Mutations in a nanobody modelled against a SinR family protein

A tryptophan on a loop, with a lysine from the preceding helix nearby, marked the site addressed on this SinR family protein from candidate phyla bacteria. All structures were modelled, so every effect on binding described here is a prediction, not a measurement.

Target sequence (possibly a single domain): MKKTYLISYDLGMPETSTDYAKLISHIKSLGTWATPLKSQWFVVSEKTTSEIRTELQNFIDANDKILVIDVTKDAWATWGIDKAVTSWMKDNI

Starting nanobody sequence: QVQLVESGGGLVQAGGSLRLSCTASGRTSSLYSMAWFRQAPGKEREFLATVILSDGRTYYMDSVKGRFTISRDKGKNTVYLQMDSLKPEDTAVYYCTADKLYGPGYNYWGQGTQVTVSS

Backbone model:
């Protein structure tokens, strides 16, 4: 069953690193996605929070932090977010 | 508005090779990356590989790593998927997609190109 997740991270690596490129590319591989804020991704996937977290761990080290939370059909409100992103959120959350 | 056109699909023997191309045209200056997906009959679209257009960094799913190579033609917004050691399981419609760094993803899709690998 497809769910919508928020993925948020705090990384010690620069956005120019190979590992960062692999991390974000893997996030994009999970399903349709949108980026509401820096270091935050919405994705739609049939995978569980634990499965997504475990897969993302392959691209980070012990000092990095990641959060995966199911936000399916949750209430939301935004300020300053691109209309293309909020439109995606209406369709997918 | 961006248009994507795939080409290079066809019939090939198992063990053979094929090179797909995808050209983006239109308002391409904001594109960040391009990627290849495939869809086998009765299956959902499967992400395969992506390339960051500005610097050529690549990422591959394990199922194709070592056999498929994604690359880009600097300045022309064309990406390629070189497929080697093809297997019957690689039979699918292959799709090109492109997206911006921020915003909703997979904004633009091509029409797809059929790849058939005979045993």
């Amino acid at each position: 069953m497809k769910k919508t997740y928020l993925i948020s991270y705090d990384l010690g690596m620069p956005e120019t690193s190979t590992d960062y490129a692999k991390l974000i590319s893997h996030i994009k591989s999970l399903g349709t996605w949108a980026t509401p804020l820096k270091s935050q991704w919405f994705v739609v996937s049939e995978k569980t929070t634990s499965e997504i977290r475990t897969e993302l761990q392959n691209f980070i080290d012990a000092n990095d932090k990641i959060l995966v939370i199911d936000v399916t059909k949750d209430a939301w409100a935004t300020w300053g977010i691109d209309k293309a992103v909020t439109s995606w959120m209406k369709d997918n959350i | 508005q961006v248009q994507l056109v795939e080409s290079g699909g066809g019939l090939v023997q198992a063990g053979g090779s094929l090179r797909l191309s995808c050209t983006a045209s239109g308002r391409t200056s904001s594109l960040y990356s391009m990627a290849w997906f495939r869809q086998a009959p009765g299956k959902e679209r499967e992400f395969l590989a992506t390339v960051i257009l500005s610097d050529g960094r690549t990422y591959y799913m394990d199922s194709v790593k070592g056999r498929f190579t994604i690359s880009r033609d600097k300045g022309k917004n064309t990406v390629y998927l070189q497929m080697d050691s093809l297997k019957p399981e690689d039979t699918a419609v292959y799709y090109c997609t492109a997206d911006k760094l921020y915003g909703p993803g997979y904004n633009y899709w091509g029409q797809g190109t059929q790849v058939t690998v005979s045993s």

Both chains were numbered sequentially, without an antibody numbering scheme. At the start, the binder's CDR3 lay against target Trp33, Thr35 and Lys28 and reached a helix bearing Ala84, Val85 and Trp88. CDR2 covered target residues from Glu15 to His26, while CDR1 touched Ile24 and Lys28. Each variant was built on the running best, initially the starting design, and compared with it.

Y59Q, in CDR2, gave a predicted loss. Binder Tyr59 had packed against target Lys22, Ser25, His26 and Phe59 and hydrogen-bonded to His26. The glutamine variant had no reliable pose, suggesting that a flexible amide could not replace the broad ring.

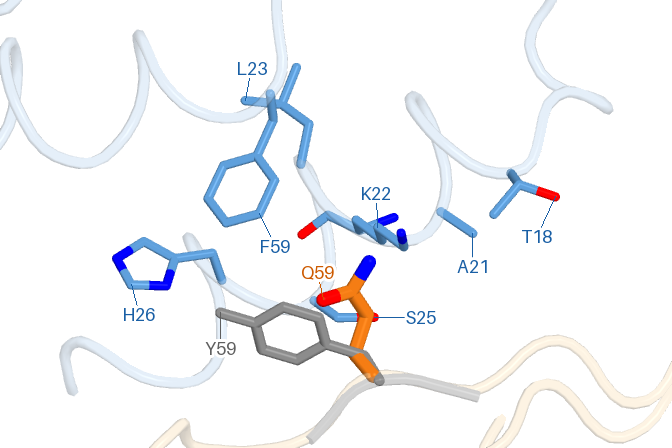
Y59Q laid onto the earlier pose near target Lys22, Ser25, His26 and Phe59, with the old side chain gray, the new one orange and target residues blue. Each close-up shows one of several predicted models, with close polar atoms joined by dashes; the text goes by what most predictions agree on, which may be fewer bonds.

With G105W, in CDR3, computed binding went down. Binder Gly105 had formed a backbone-to-backbone hydrogen bond with target Trp33, and the variant could not be placed with confidence. Such a close approach of two main chains may have left no room for an indole.

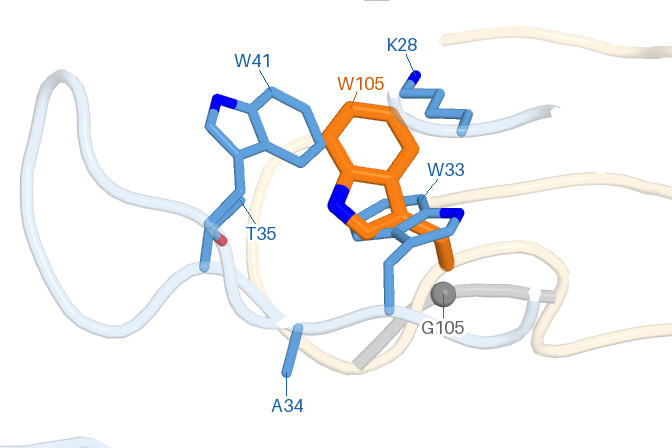
G105W laid onto the earlier pose near target Lys28, Trp33, Ala34 and Thr35.

G105L brought a predicted loss. Leucine is smaller than tryptophan, but the pose was again uncertain, consistent with limited space where the binder's backbone met target Trp33.

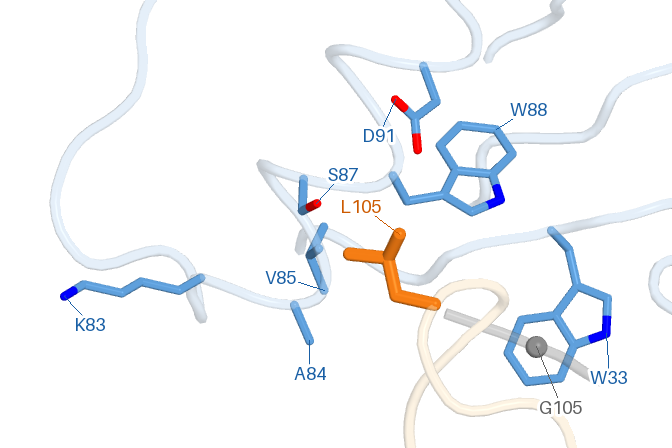
G105L laid onto the earlier pose near target Trp33, Ala84, Val85 and Trp88.

Computed binding fell with D99R, in CDR3. Binder Asp99 had made a salt bridge with target Lys28 and packed against Trp33. No dependable pose emerged for arginine, which would have set a longer, positively charged side chain against the lysine.

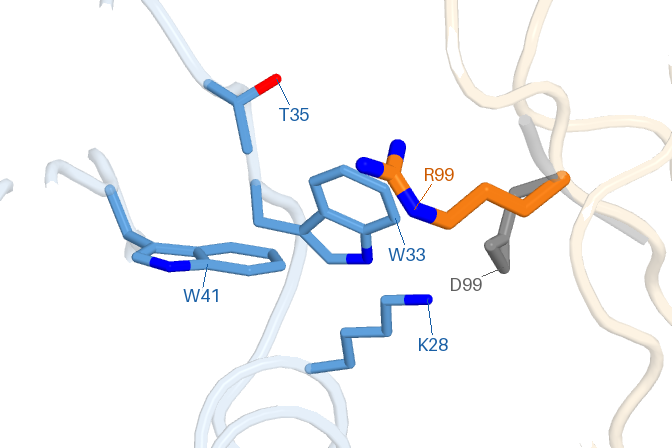
D99R laid onto the earlier pose near target Lys28 and Trp33.

Y106I, also in CDR3, led to a predicted loss. Binder Tyr106 had rested on target Lys28 and Trp33 and hydrogen-bonded to the Lys28 backbone. The variant's placement was uncertain, and a short, branched side chain probably covered this surface less well than a flat ring.

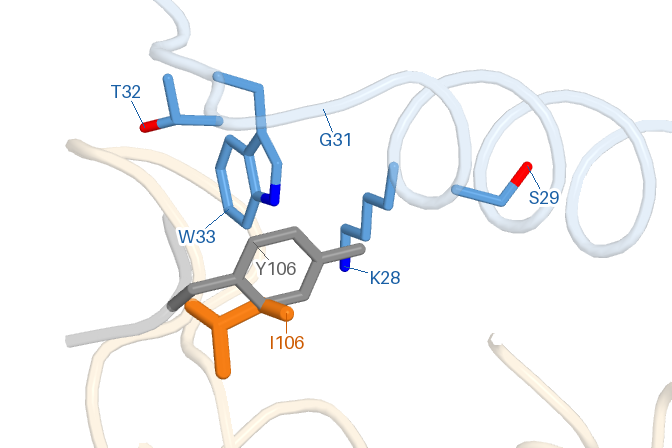
Y106I near target Lys28, Thr32 and Trp33.

Y106E sent computed binding down and left the pose unresolved. A negative charge near target Lys28 might have seemed complementary, but it apparently did not compensate for removing the binder's aromatic ring.

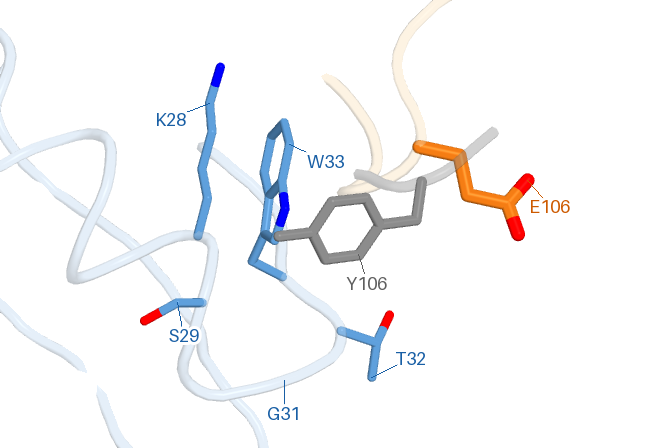
Y106E near target Lys28, Ser29 and Trp33.

M34V, in CDR1, produced a large predicted gain. Neither methionine nor valine kept a steady contact with the target, so the contacts did not explain the result. This position usually faces the nanobody core, and valine may have altered how the loops were supported. The variant became the running best.

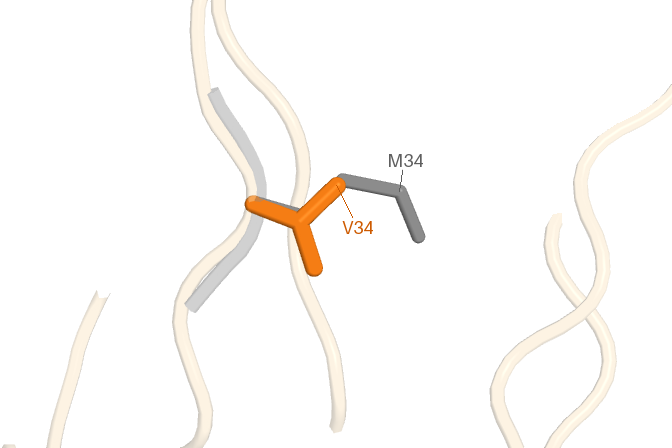
M34V, with no target residue close enough to be drawn.

I52W, in CDR2, caused a large predicted loss. Binder Ile52 had packed against Ala21 on the target helix, whereas the tryptophan variant had no trustworthy pose. A spot that suited a compact aliphatic group was perhaps too tight for two fused rings.

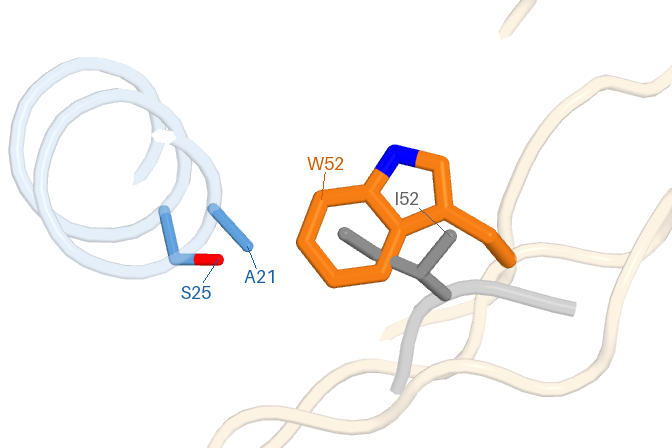
I52W near target Ala21 and Ser25.

With G103R/G105S/Y106W, all in CDR3, computed binding went up. Binder Ser105 kept the backbone bond to target Trp33, added a hydrogen bond to Thr32 and packed against both. Binder Trp106 still lay on target Lys28, though without the tyrosine's hydrogen bond or its Trp33 contact. Binder Arg103 only grazed target Trp33 and Ala84, giving up the hydrogen bonds that the glycine backbone had made with Thr35, and binder Pro104 gained packing against target Ala34. No single mutation could be credited, and all three joined M34V in the running best.

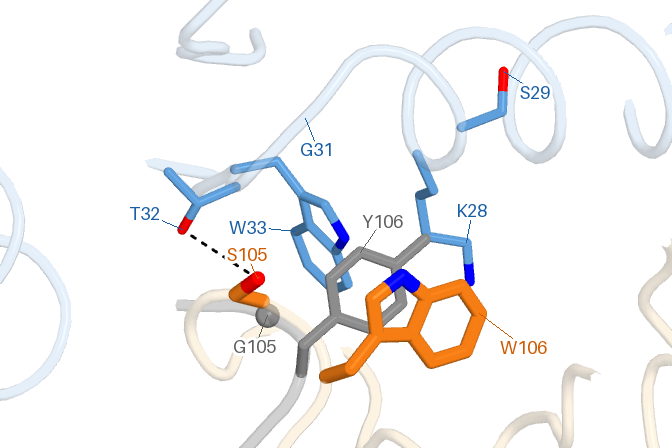
Y106W and G105S near target Lys28, Thr32 and Trp33.

Computed binding dropped sharply with L101Y, in CDR3. Binder Leu101 had no persistent target contact, and tyrosine merely brushed target Tyr20, Trp33 and Thr35. These marginal contacts did not account for the loss, although the ring may have disturbed the loop's shape.

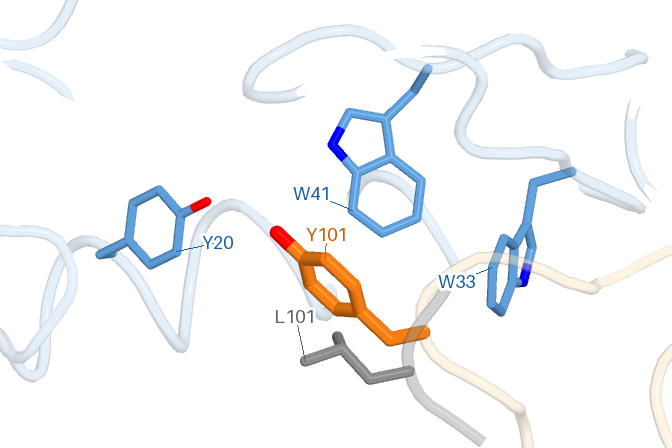
L101Y near target Tyr20, Trp33 and Trp41.

S105N resulted in a large predicted loss. Binder Ser105 had fitted against target Thr32 and Trp33, bonding to both, but no reliable pose was found with asparagine. Together with the tryptophan and leucine results, this suggested that only a very small side chain fitted, even among polar ones.

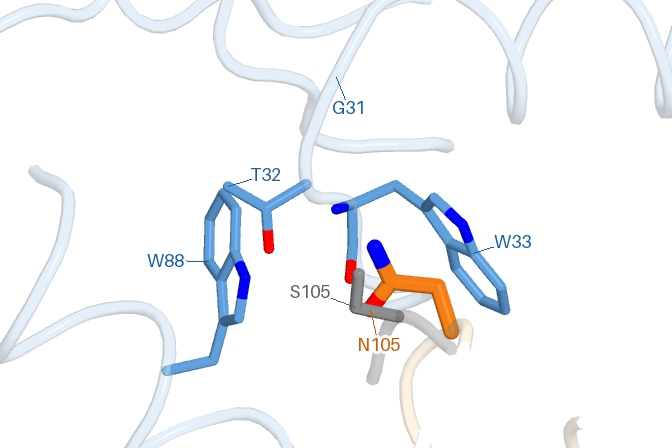
S105N laid onto the earlier pose near target Thr32, Trp33 and Trp88.

D99W drove computed binding far down. It removed the binder carboxylate that paired with target Lys28 and introduced bulk beside Trp33. The pose was uncertain, and either the missing charge or crowding could have been responsible.

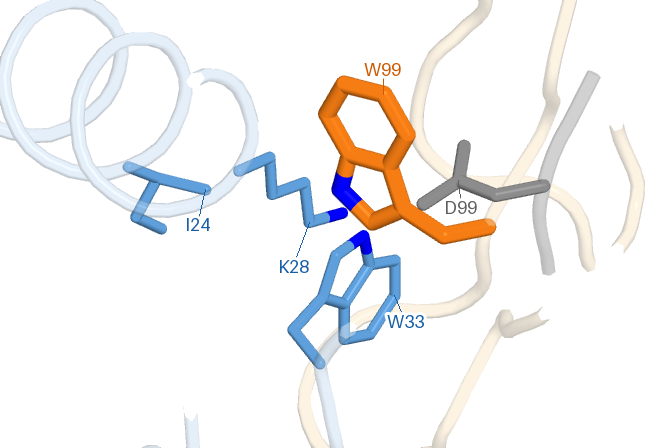
D99W near target Ile24, Lys28 and Trp33.

R57Y, in CDR2, gave a large predicted loss. Binder Arg57 had hydrogen-bonded to the backbone of target Glu15 and Ser17 and packed against Thr16 and Ala21. Tyrosine instead lay against target Thr18, Ala21 and Lys22 without those bonds, and binder Tyr59 lost its contact with Lys22. The target loop appeared to favor a long hydrogen-bond donor over added packing.

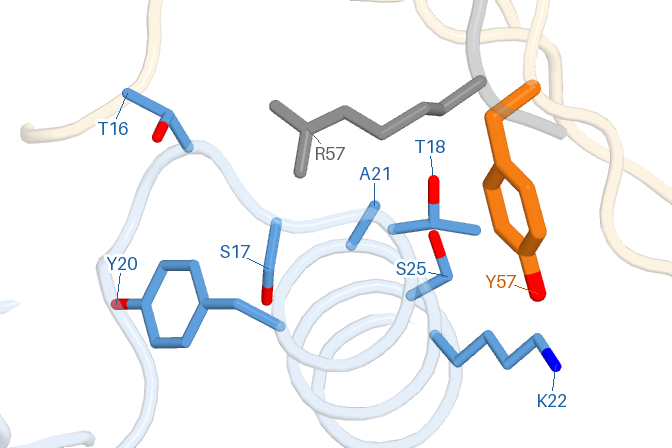
R57Y near target Ser17, Thr18, Ala21 and Lys22.

For Y32E/Y59R/P104F, spanning all three CDRs, computed binding went down steeply. The variant had no dependable pose. It replaced binder Tyr32 on target Ile24, binder Tyr59 beside target His26, and binder Pro104, which had nestled among target Ala34, Ala84, Val85 and Trp88. The other result at position 59 made Y59R a plausible contributor, but the effects could not be separated.

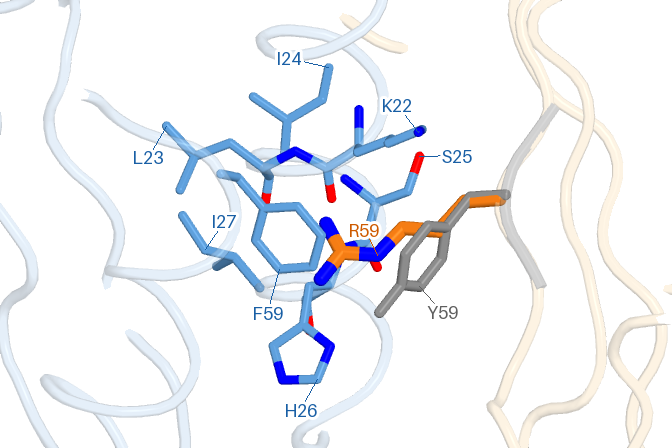
Y59R laid onto the earlier pose near target Lys22, Ser25, His26 and Phe59.

A predicted loss followed R57L. Binder Leu57 packed against target Thr18 and Ala21, while binder Ile52 lost its own contact with Ala21. The penalty was smaller than with tyrosine, but both variants lacked the arginine's bonds to the target backbone, their likely shared weakness.

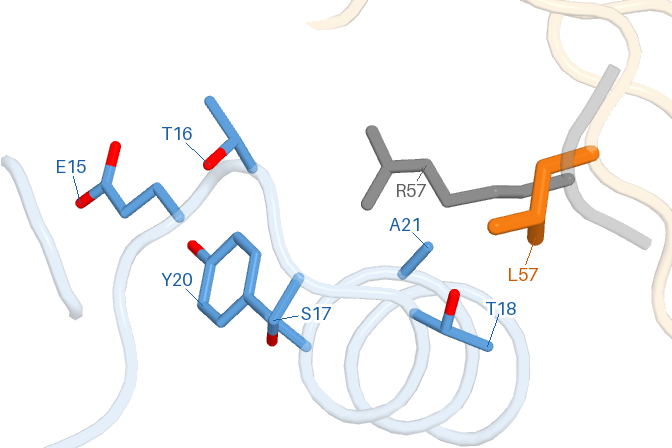
R57L near target Glu15, Ser17, Thr18 and Ala21.

Y59F lowered computed binding greatly. The binder's phenylalanine retained packing against target Lys22, Ser25, His26 and Phe59, but could not hydrogen-bond to His26. Since only a hydroxyl was removed, that bond probably mattered. Considered with Y59Q, the result implied a need for both the ring and its polar tip.

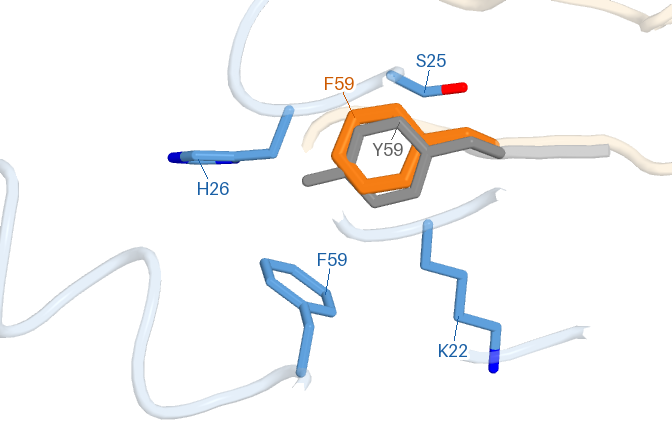
Y59F near target Lys22, Ser25, His26 and Phe59.

D99E yielded a large predicted loss. Glutamate kept the binder's negative charge and added just one methylene, yet the variant could not be docked with confidence. Charge alone therefore seemed insufficient, and the short reach of aspartate probably suited the space by target Lys28 and Trp33.

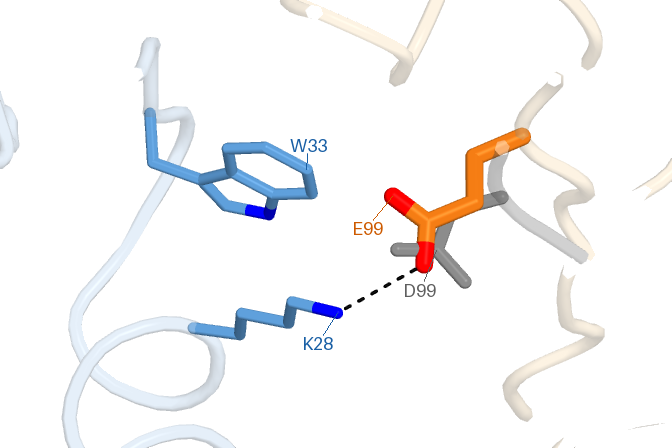
D99E near target Lys28 and Trp33.

With I52L/Y102L/S105P, computed binding fell a long way. The pose was unresolved. Binder Ile52 had packed on target Ala21, while binder Tyr102 had only skimmed target Thr35, Asp82 and Val85. Proline at binder position 105 has neither a hydroxyl nor a backbone NH, so it could have disrupted the bonds to target Thr32 and Trp33, although its effect was not isolated.

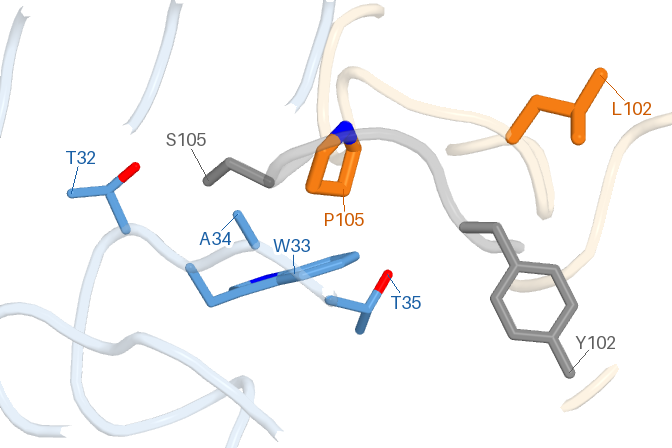
S105P and Y102L laid onto the earlier pose near target Thr32, Trp33 and Thr35.

Y32D, in CDR1, brought a predicted gain. Binder Tyr32 had packed against target Ile24, whereas aspartate formed a salt bridge with Lys28, and binder Ser33 lost its hydrogen bond to that lysine. A second carboxylate at Lys28, alongside binder Asp99, apparently outweighed both lost contacts. Glutamate had been tried here only in combination, so the two acids could not be compared. This variant became the running best.

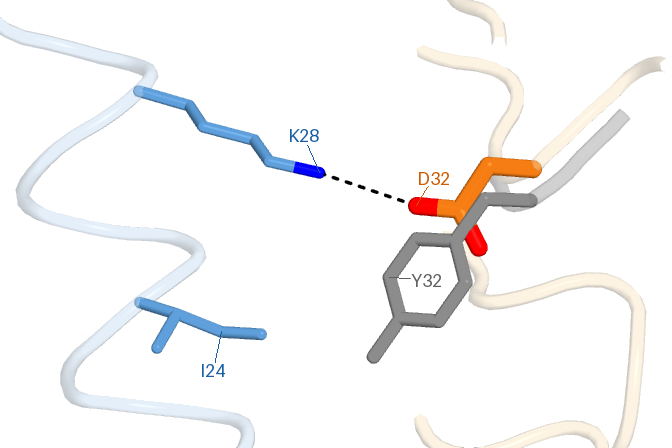
Y32D near target Ile24 and Lys28.

The best design overall was Y32D/M34V/G103R/G105S/Y106W, which showed a large predicted gain over the start and a confidently modelled interface.

Final nanobody sequence: QVQLVESGGGLVQAGGSLRLSCTASGRTSSLDSVAWFRQAPGKEREFLATVILSDGRTYYMDSVKGRFTISRDKGKNTVYLQMDSLKPEDTAVYYCTADKLYRPSWNYWGQGTQVTVSS

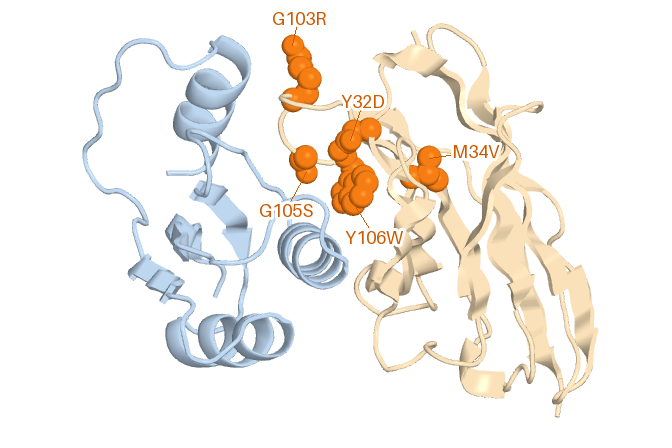
The final complex, with the target pale blue, the binder pale orange and side chains that differ from the start shown as orange spheres.

The predictions favored a binder that surrounded target Lys28 with aspartates at positions 32 and 99 and an aromatic ring at 106. Beside target Thr32 and Trp33, they favored a very small residue at binder position 105 that preserved the backbone hydrogen bond, with serine adding a bond of its own. In CDR2 they favored Tyr59, with both ring and hydroxyl, at target His26, Arg57 reaching the backbone from Glu15 to Ser17, and the compact Ile52 on Ala21. Valine was preferred to methionine at binder position 34, despite making no steady target contact. Binder Pro104 and Arg103 met the target's Ala84 helix, and framework Phe47 packed on target Ser29, but none was tested alone. Framework Glu44 remained near the like charge of target Glu46, also untested.

The models argued against longer or larger side chains at binder positions 99 and 105, bulky rings at 52 and 101, and isoleucine or glutamate at 106. They also disfavored giving up the hydrogen bonds at 57 and 59, even when the replacement still packed against the target.